Researcher: How can a small helical protein hold on to a surface that mixes charged side chains with loops containing proline and glycine? Any polar group it buries gives up water and needs a new partner. That is the problem at this site on a bacterial transporter.

The target sequence is: MPGETNLTRLLSSMQPTLREGEYVFCTLPSLNGQDLDPLGFFREEEGMTLILPRHQAEAAGLPYSAVFAMITLSVHSSLEAVGFLAAIATRLASHGISVNPVSAFYHDHLFVPVAQAETAIALLHELVAENGTNGS

The starting minibinder, 66 residues long, is: SSEELELLYFAVRKALVKEFQAEMAEKGGASEEDRRRFFAFLREVQAIFFRLIREERERERRAAQQ

Modelled complex:
């Protein structure tokens, strides 16, 4: 089934969920021979970026600079949807919250600083309510 | 080779973590300062190995183009 593309339906139905745990971004030269279970990775010229549970990074001796919480948007958004992540990023930015979004196949996942996670989830719930109050 | 340098980096990192854990256990545990200093050191080690691996990969690319 293709994902949803209507902006108002996406925002009203996204159901932001704060996931348990803390997450970090790390780098490695490659994944070869590593006993790691990353949430995701992205190959760059400098190396492989990994998104890892914090405890996994620490056990492996992988340095990181910042600690994030993960918010999953339960709605199935289309990879071709327009404006969804932009609306979210704009709302969080207006309150000084950095967001690192990952547009996965079924859902979008947001990595926000752990210290601001409660505020971020509250702002997202406000955004949901704002797009659902018209009933249409 | 760059692959050999990668394997060396992984082995060195694993050994350093193991040695740090043993040292901290002998003194009764790691403080926040102990952890901060150790990870700062690991960051320096990572930077060195990334540079060496990048340079070796570049040499390998040039050799493959000839």
């Amino acid at each position: 089934m293709p994902g949803e593309t209507n902006l108002t339906r996406l925002l009203s139905s996204m159901q932001p969920t704060l996931r348990e745990g803390e997450y970090v971004f790390c780098t490695l030269p490659s994944l070869n021979g590593q006993d790691l279970d990353p949430l995701g990775f992205f190959r760059e010229e400098e190396g492989m970026t990994l998104i890892l549970p914090r405890h996994q990074a620490e056990a492996a001796g992988l340095p990181y600079s910042a600690v994030f919480a993960m918010i999953t948007l339960s709605v199935h958004s289309s990879l071709e949807a327009v404006g969804f992540l932009a609306a979210i990023a704009t709302r969080l930015a207006s309150h000084g919250i950095s967001v690192n979004p990952v547009s996965a196949f079924y859902h979008d996942h947001l990595f926000v600083p752990v210290a601001q996670a409660e505020t971020a989830i509250a702002l997202l719930h406000e955004l949901v309510a704002e797009n659902g109050t018209n009933g249409s | 080779s760059s692959e050999e340098l990668e394997l060396l980096y992984f082995a060195v990192r694993k050994a350093l973590v193991k040695e740090f854990q043993a040292e901290m256990a002998e003194k009764g545990g790691a403080s926040e300062e102990d952890r901060r200093r150790f990870f700062a050191f690991l960051r320096e080690v990572q930077a060195i190995f990334f540079r060496l691996i990048r340079e070796e990969r570049e040499r390998e690319r040039r050799a493959a183009q000839q």

Modeller: The structures and the outcomes at this interface all come from computation, and none is measured.

Researcher: What does E6R do in the binder's first helix?

Modeller: It gives a poorer predicted binder. The edit replaces a negative side chain with a longer, positive one, but neither version can be placed reliably on the target, so no contact explains the result. The starting sequence remains the working design.

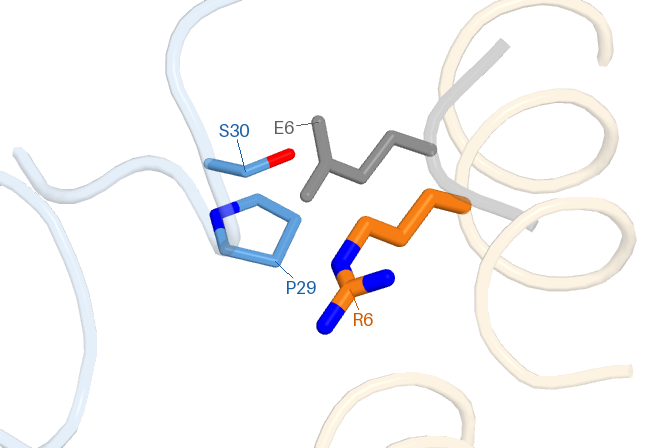
The E6R edit near target P29 and S30, with the old side chain in gray, the new one in orange and target residues in blue. These views use one predicted model apiece and draw its polar contacts as dashes; the text counts only contacts that most of the models share.

Researcher: And V17R, farther along that helix?

Modeller: The calculation disfavors it. A small, branched hydrocarbon becomes a long, charged side chain. The binder's placement is uncertain both before and after, so the cause stays open, and V17 is kept.

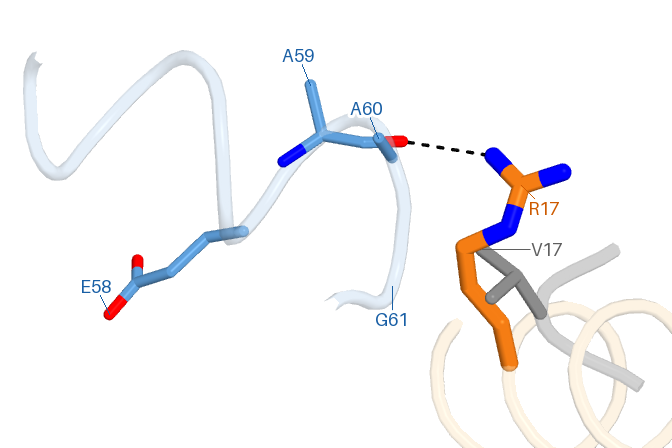
The V17R edit with target E58, A59, A60 and G61.

Researcher: What about Q46S in the second helix?

Modeller: The modelled interaction gets weaker. Serine can still form hydrogen bonds, though with much less reach than glutamine. Without a dependable arrangement for either complex, I cannot say whether reach is the reason. Q46 stays.

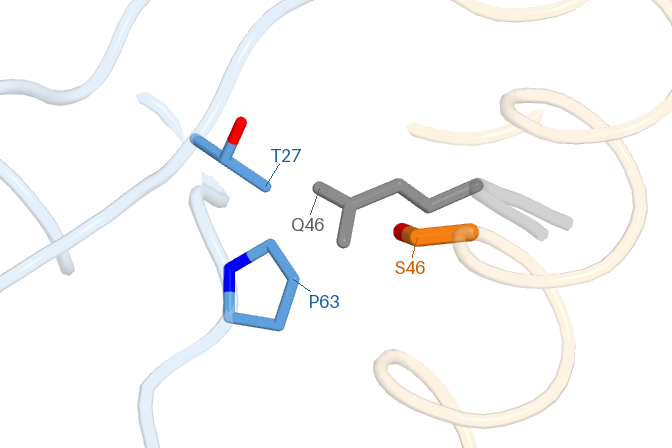
The Q46S edit with target T27 and P63.

Researcher: How does F10M fare in the first helix?

Modeller: It is a far better predicted binder. With phenylalanine the binder has no settled position, whereas now it docks with M10 against G33 and Q34 in a target loop. Methionine is still hydrophobic but is slender and flexible, so it may follow a contour that the rigid ring cannot. This becomes the working design.

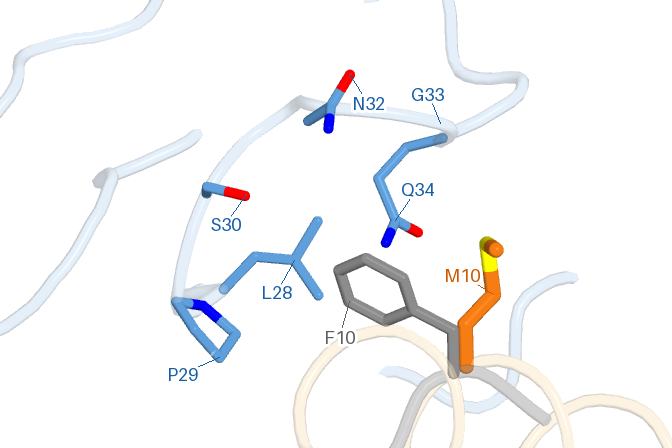
The F10M edit beside target L28, P29, G33 and Q34.

Researcher: With M10 in place, what does R43I do in the second helix?

Modeller: It is disfavored by the calculation. Binder R43 rests on target P63 and hydrogen-bonds to the backbone of target Y64. Isoleucine keeps the proline contact but cannot supply that bond, and binder Q46 also loses its bond to the backbone of target T27. The lost polar contact at position 43 is a plausible cause, and the edit is dropped.

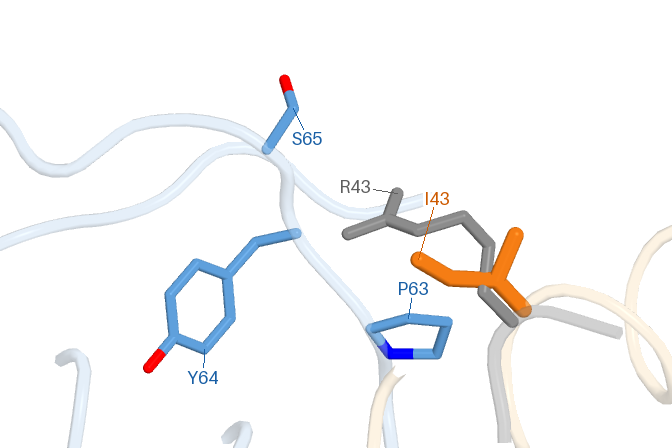
The R43I edit with target P63, Y64 and S65.

Researcher: And F39N, one helical turn earlier?

Modeller: The modelled interaction gets much stronger. Phenylalanine lies against target P63, while asparagine contacts both P63 and Y64 and hydrogen-bonds to the Y64 backbone, a bond that binder R43 gives up. Binder E32 and R35 also gain salt bridges to target R54 and E58, respectively, although R35 comes near the similarly charged R54. A short amide may suit this backbone and let the helix sit closer. The working design now carries F10M and F39N.

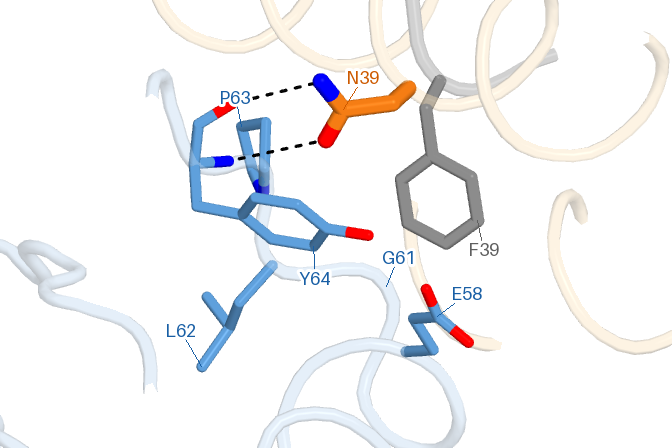
The F39N edit among target E58, G61, L62, P63 and Y64.

Researcher: What happens with Q21K in the first helix?

Modeller: Predicted binding is about the same. Neither side chain makes a lasting contact with the target. The salt bridge from binder E32 to target R54 disappears, as does the packing of binder N39 against target Y64, which suggests that neither is essential. Q21 is retained.

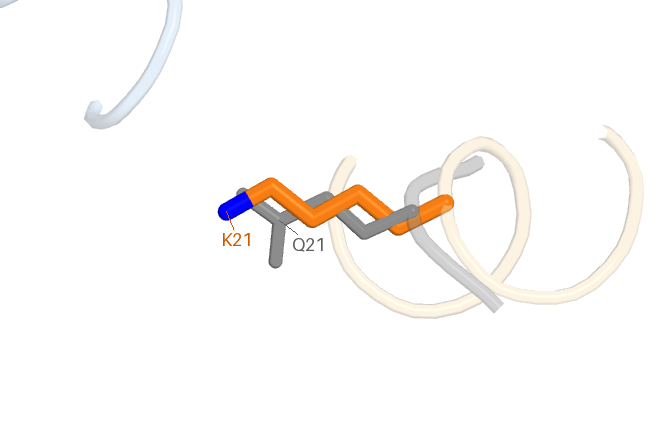
The Q21K edit, with no target residue near enough to be drawn.

Researcher: And A47E in the second helix?

Modeller: The calculation has no clear preference. Neither alanine nor glutamate steadily engages the target, so the added charge probably stays in water. Binder N39 again loses its packing against target Y64 without evident cost. The working design keeps A47.

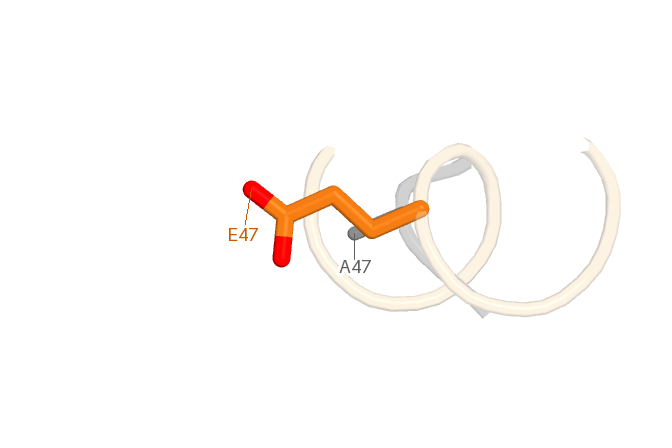
The A47E edit, with no target residue within drawing distance.

Researcher: What does R13M do in the first helix?

Modeller: It makes a far poorer predicted binder. R13 hydrogen-bonds to target Q34 and the backbone of target A60 while lying along G61 and L62, so it links separate stretches of the target. Methionine exchanges all this for contact with target P63, and binder M10 picks up target L28. The new packing apparently cannot replace what arginine's polar tip provides, and R13 stays.

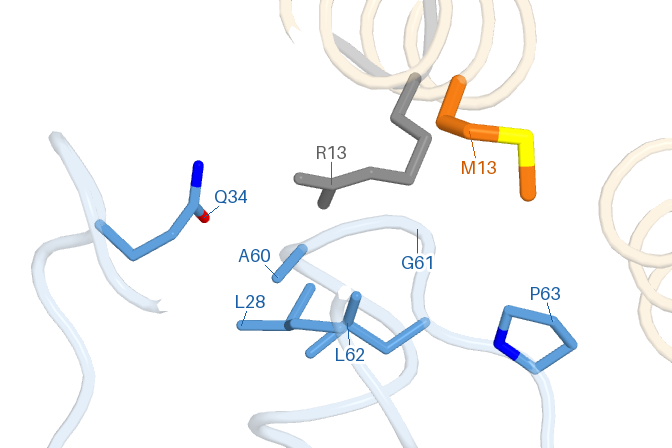
The R13M edit among target L28, Q34, A60, G61, L62 and P63.

Researcher: How about Y9K, a turn before it?

Modeller: The calculation strongly disfavors it. Binder Y9 sits against target P29, and with lysine the binder no longer has a reliable placement. Aromatic rings pair well with proline rings, and a flexible, charged chain is probably a poor substitute for that flat face. Y9 is kept.

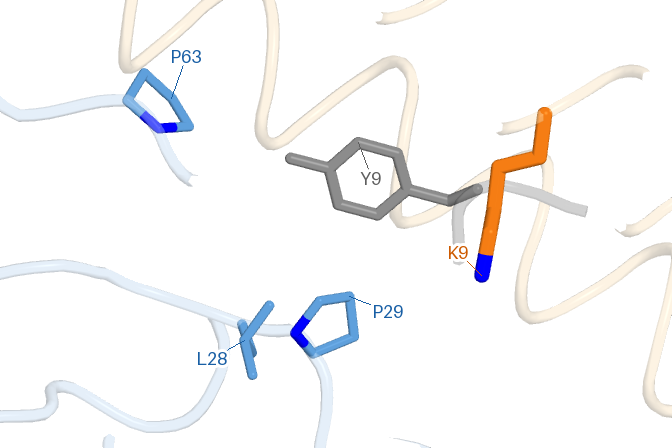
The Y9K edit with target L28, P29 and P63.

Researcher: And R57L, late in the second helix?

Modeller: The modelled interaction gets weaker. Binder R57 donates a hydrogen bond to the backbone of target P29, whereas leucine makes no persistent contact. Being shorter and nonpolar, it seems unable to engage this loop. The edit is not carried forward.

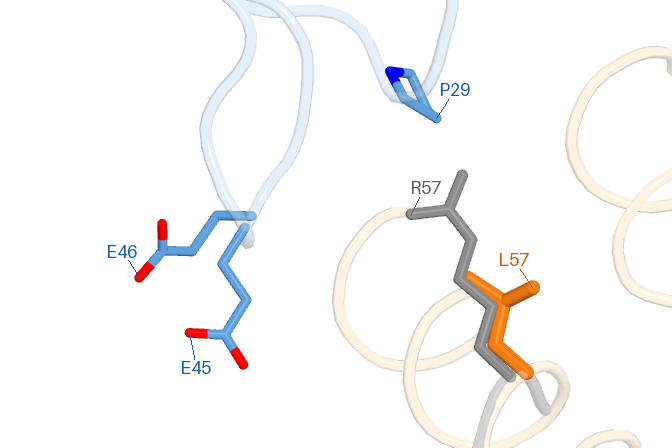
The R57L edit with target P29, E45 and E46.

Researcher: Back in the first helix, what about R13F?

Modeller: That design is a much poorer predicted binder. Arginine's bonds to target Q34 and A60, and its packing along G61 and L62, give way to an uncertain placement. Phenylalanine offers bulk but no side-chain hydrogen bonds, so size alone appears insufficient. R13 remains.

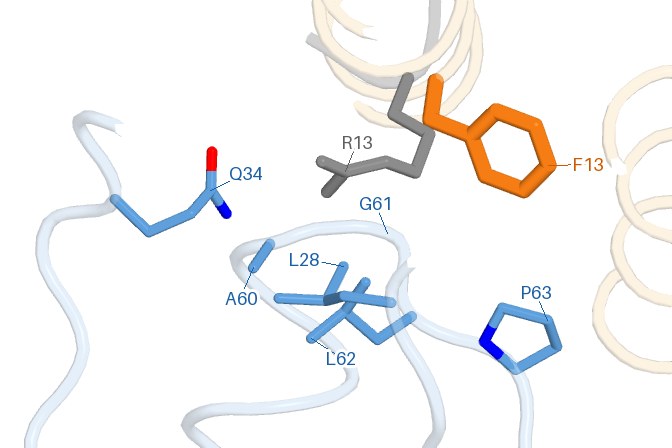
The R13F edit with target L28, Q34, A60, G61, L62 and P63.

Researcher: What comes of L42G in the second helix?

Modeller: It is disfavored by the calculation. Leucine covers target G61 and P63, but glycine only grazes P63, and binder M10 loses contact with target Q34. Removing the side chain probably leaves a gap, and glycine may also loosen the helix. L42 stays.

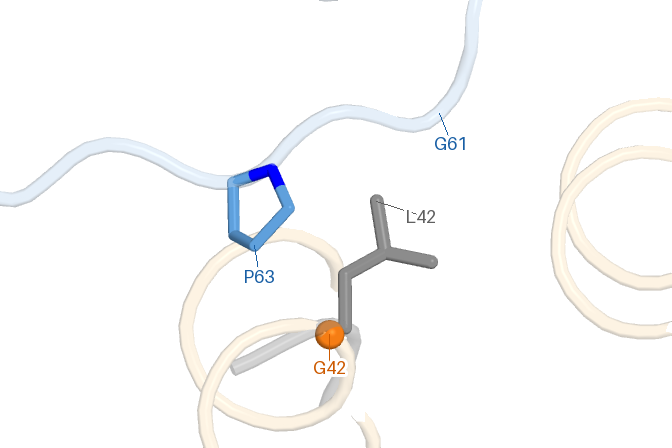
The L42G edit beside target G61 and P63.

Researcher: And R43G, right next to it?

Modeller: The modelled interaction is essentially unchanged. Arginine's packing against target P63 dwindles to a faint contact, and binder Q46 loses its bond to target T27. That bond also goes with R43I, so it cannot alone explain that earlier decline. The backgrounds differ, however: binder N39 now holds the target Y64 backbone, which may make R43 more dispensable. The working design still keeps arginine.

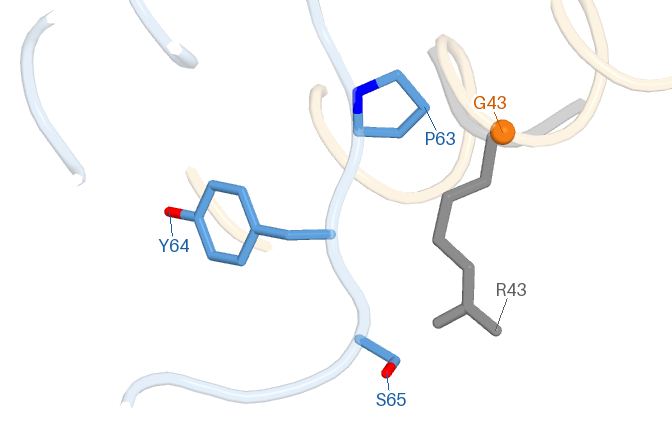
The R43G edit with target P63, Y64 and S65.

Researcher: What does F50I do, farther along that helix?

Modeller: It is an about equally good predicted binder. F50 spreads over target T27, L28 and P29, where a strand runs into a loop, while isoleucine merely brushes T27. The contacts do not explain why losing that packing costs so little. F50 is retained.

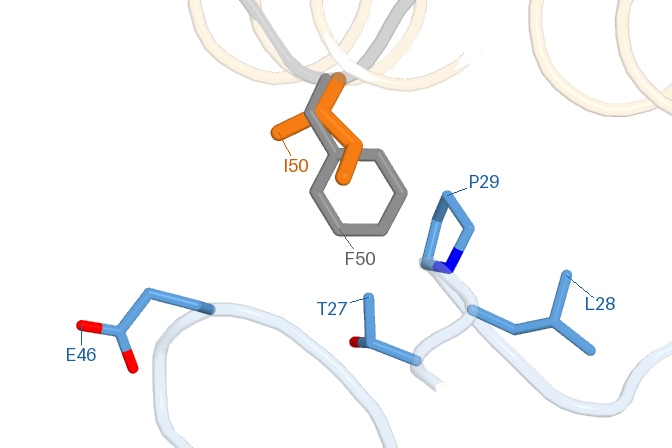
The F50I edit with target T27, L28, P29 and E46.

Researcher: And I53L, a turn later?

Modeller: The calculation rates the two about equally. Both isomers lie against target P29, so the position of the branch seems unimportant. Binder R57 loses its bond to the P29 backbone here, which cautions against blaming the R57L result on that bond alone. I53 stays.

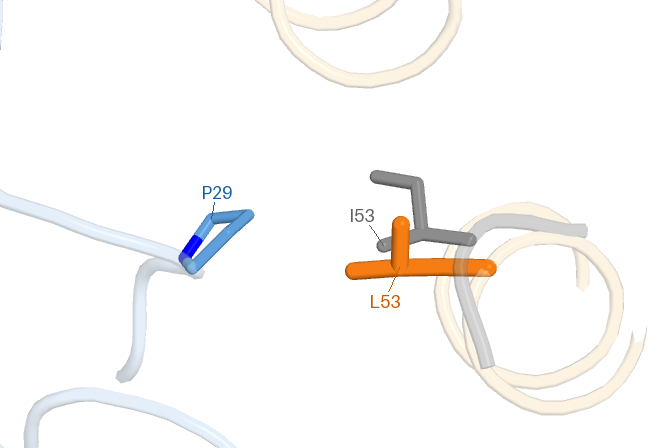
The I53L edit beside target P29.

Researcher: How does R13Q fare in the first helix?

Modeller: The modelled interaction gets much weaker. Glutamine preserves the bond to the backbone of target A60 but loses the bond to Q34 and the packing along G61 and L62. Binder V17 gains contact with target G61, without rescuing the design. Taken with methionine and phenylalanine, this suggests that the position needs arginine's combination of reach and a charged, hydrogen-bonding tip. R13 is kept.

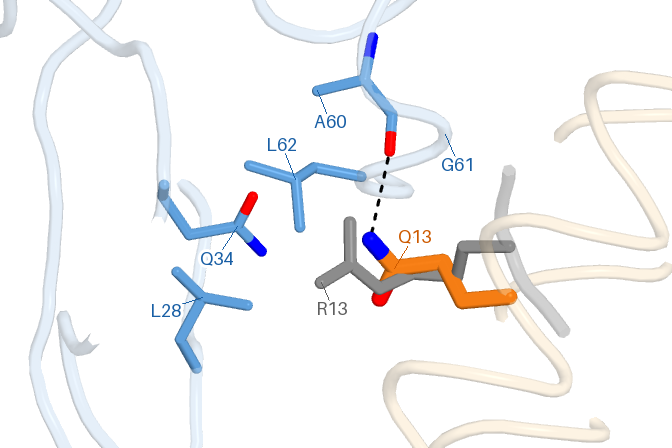
The R13Q edit among target L28, Q34, A60, G61 and L62.

Researcher: What about F50M in the second helix?

Modeller: Predicted binding hardly changes. Methionine keeps the ring's contacts with target L28 and P29 and loses the one with T27. As with isoleucine, a nonaromatic hydrophobic side chain seems adequate. The working design keeps F50.

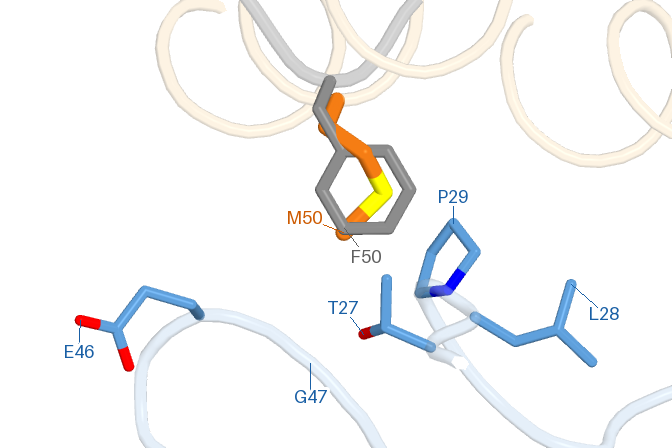
The F50M edit with target T27, L28, P29, E46 and G47.

Researcher: Which design comes out best overall?

Modeller: The one carrying F10M and F39N. It is a far better predicted binder than the start, and its interface is modelled with confidence.

Its sequence is: SSEELELLYMAVRKALVKEFQAEMAEKGGASEEDRRRFNAFLREVQAIFFRLIREERERERRAAQQ

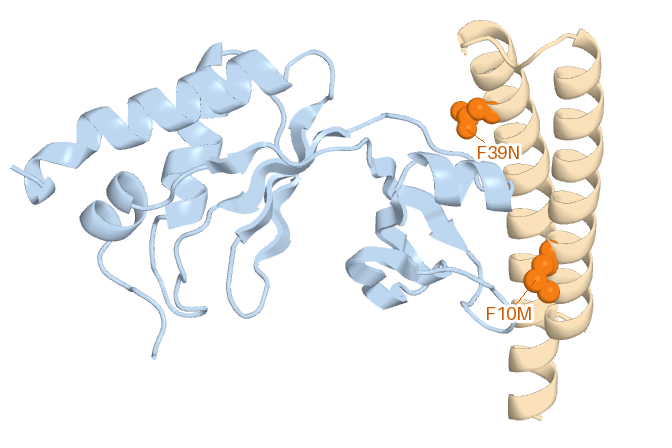
The whole final complex, with the target in pale blue, the binder in pale orange and the changed side chains, M10 and N39, as orange spheres.

Researcher: So what does this target want from a binder?

Modeller: On the first helix, the predictions favor an aromatic ring at position 9 against target P29, a flexible methionine at 10 against target G33 and Q34, and arginine at 13 bridging target Q34 and the A60 backbone. They disfavor arginine in place of binder E6, which in the final complex meets target P29 and S30, or of binder V17, which rests on target A59.

On the second helix, they favor a short amide at 39 for the target Y64 backbone, leucine at 42 over target G61 and P63, glutamine at 46 reaching target T27 and P63, and arginine at 57 by target P29. Binder positions 50 and 53 accept the other hydrophobic side chains tried, 21 and 47 accept a charge without benefit, and 43 tolerates glycine with N39 present.

The calculations argue against phenylalanine at 10 or 39, lysine at 9, shortening 42 or 46, and replacing R13. Overall, they favor close packing against the target's loops, together with polar side chains of a suitable length to reach its backbone.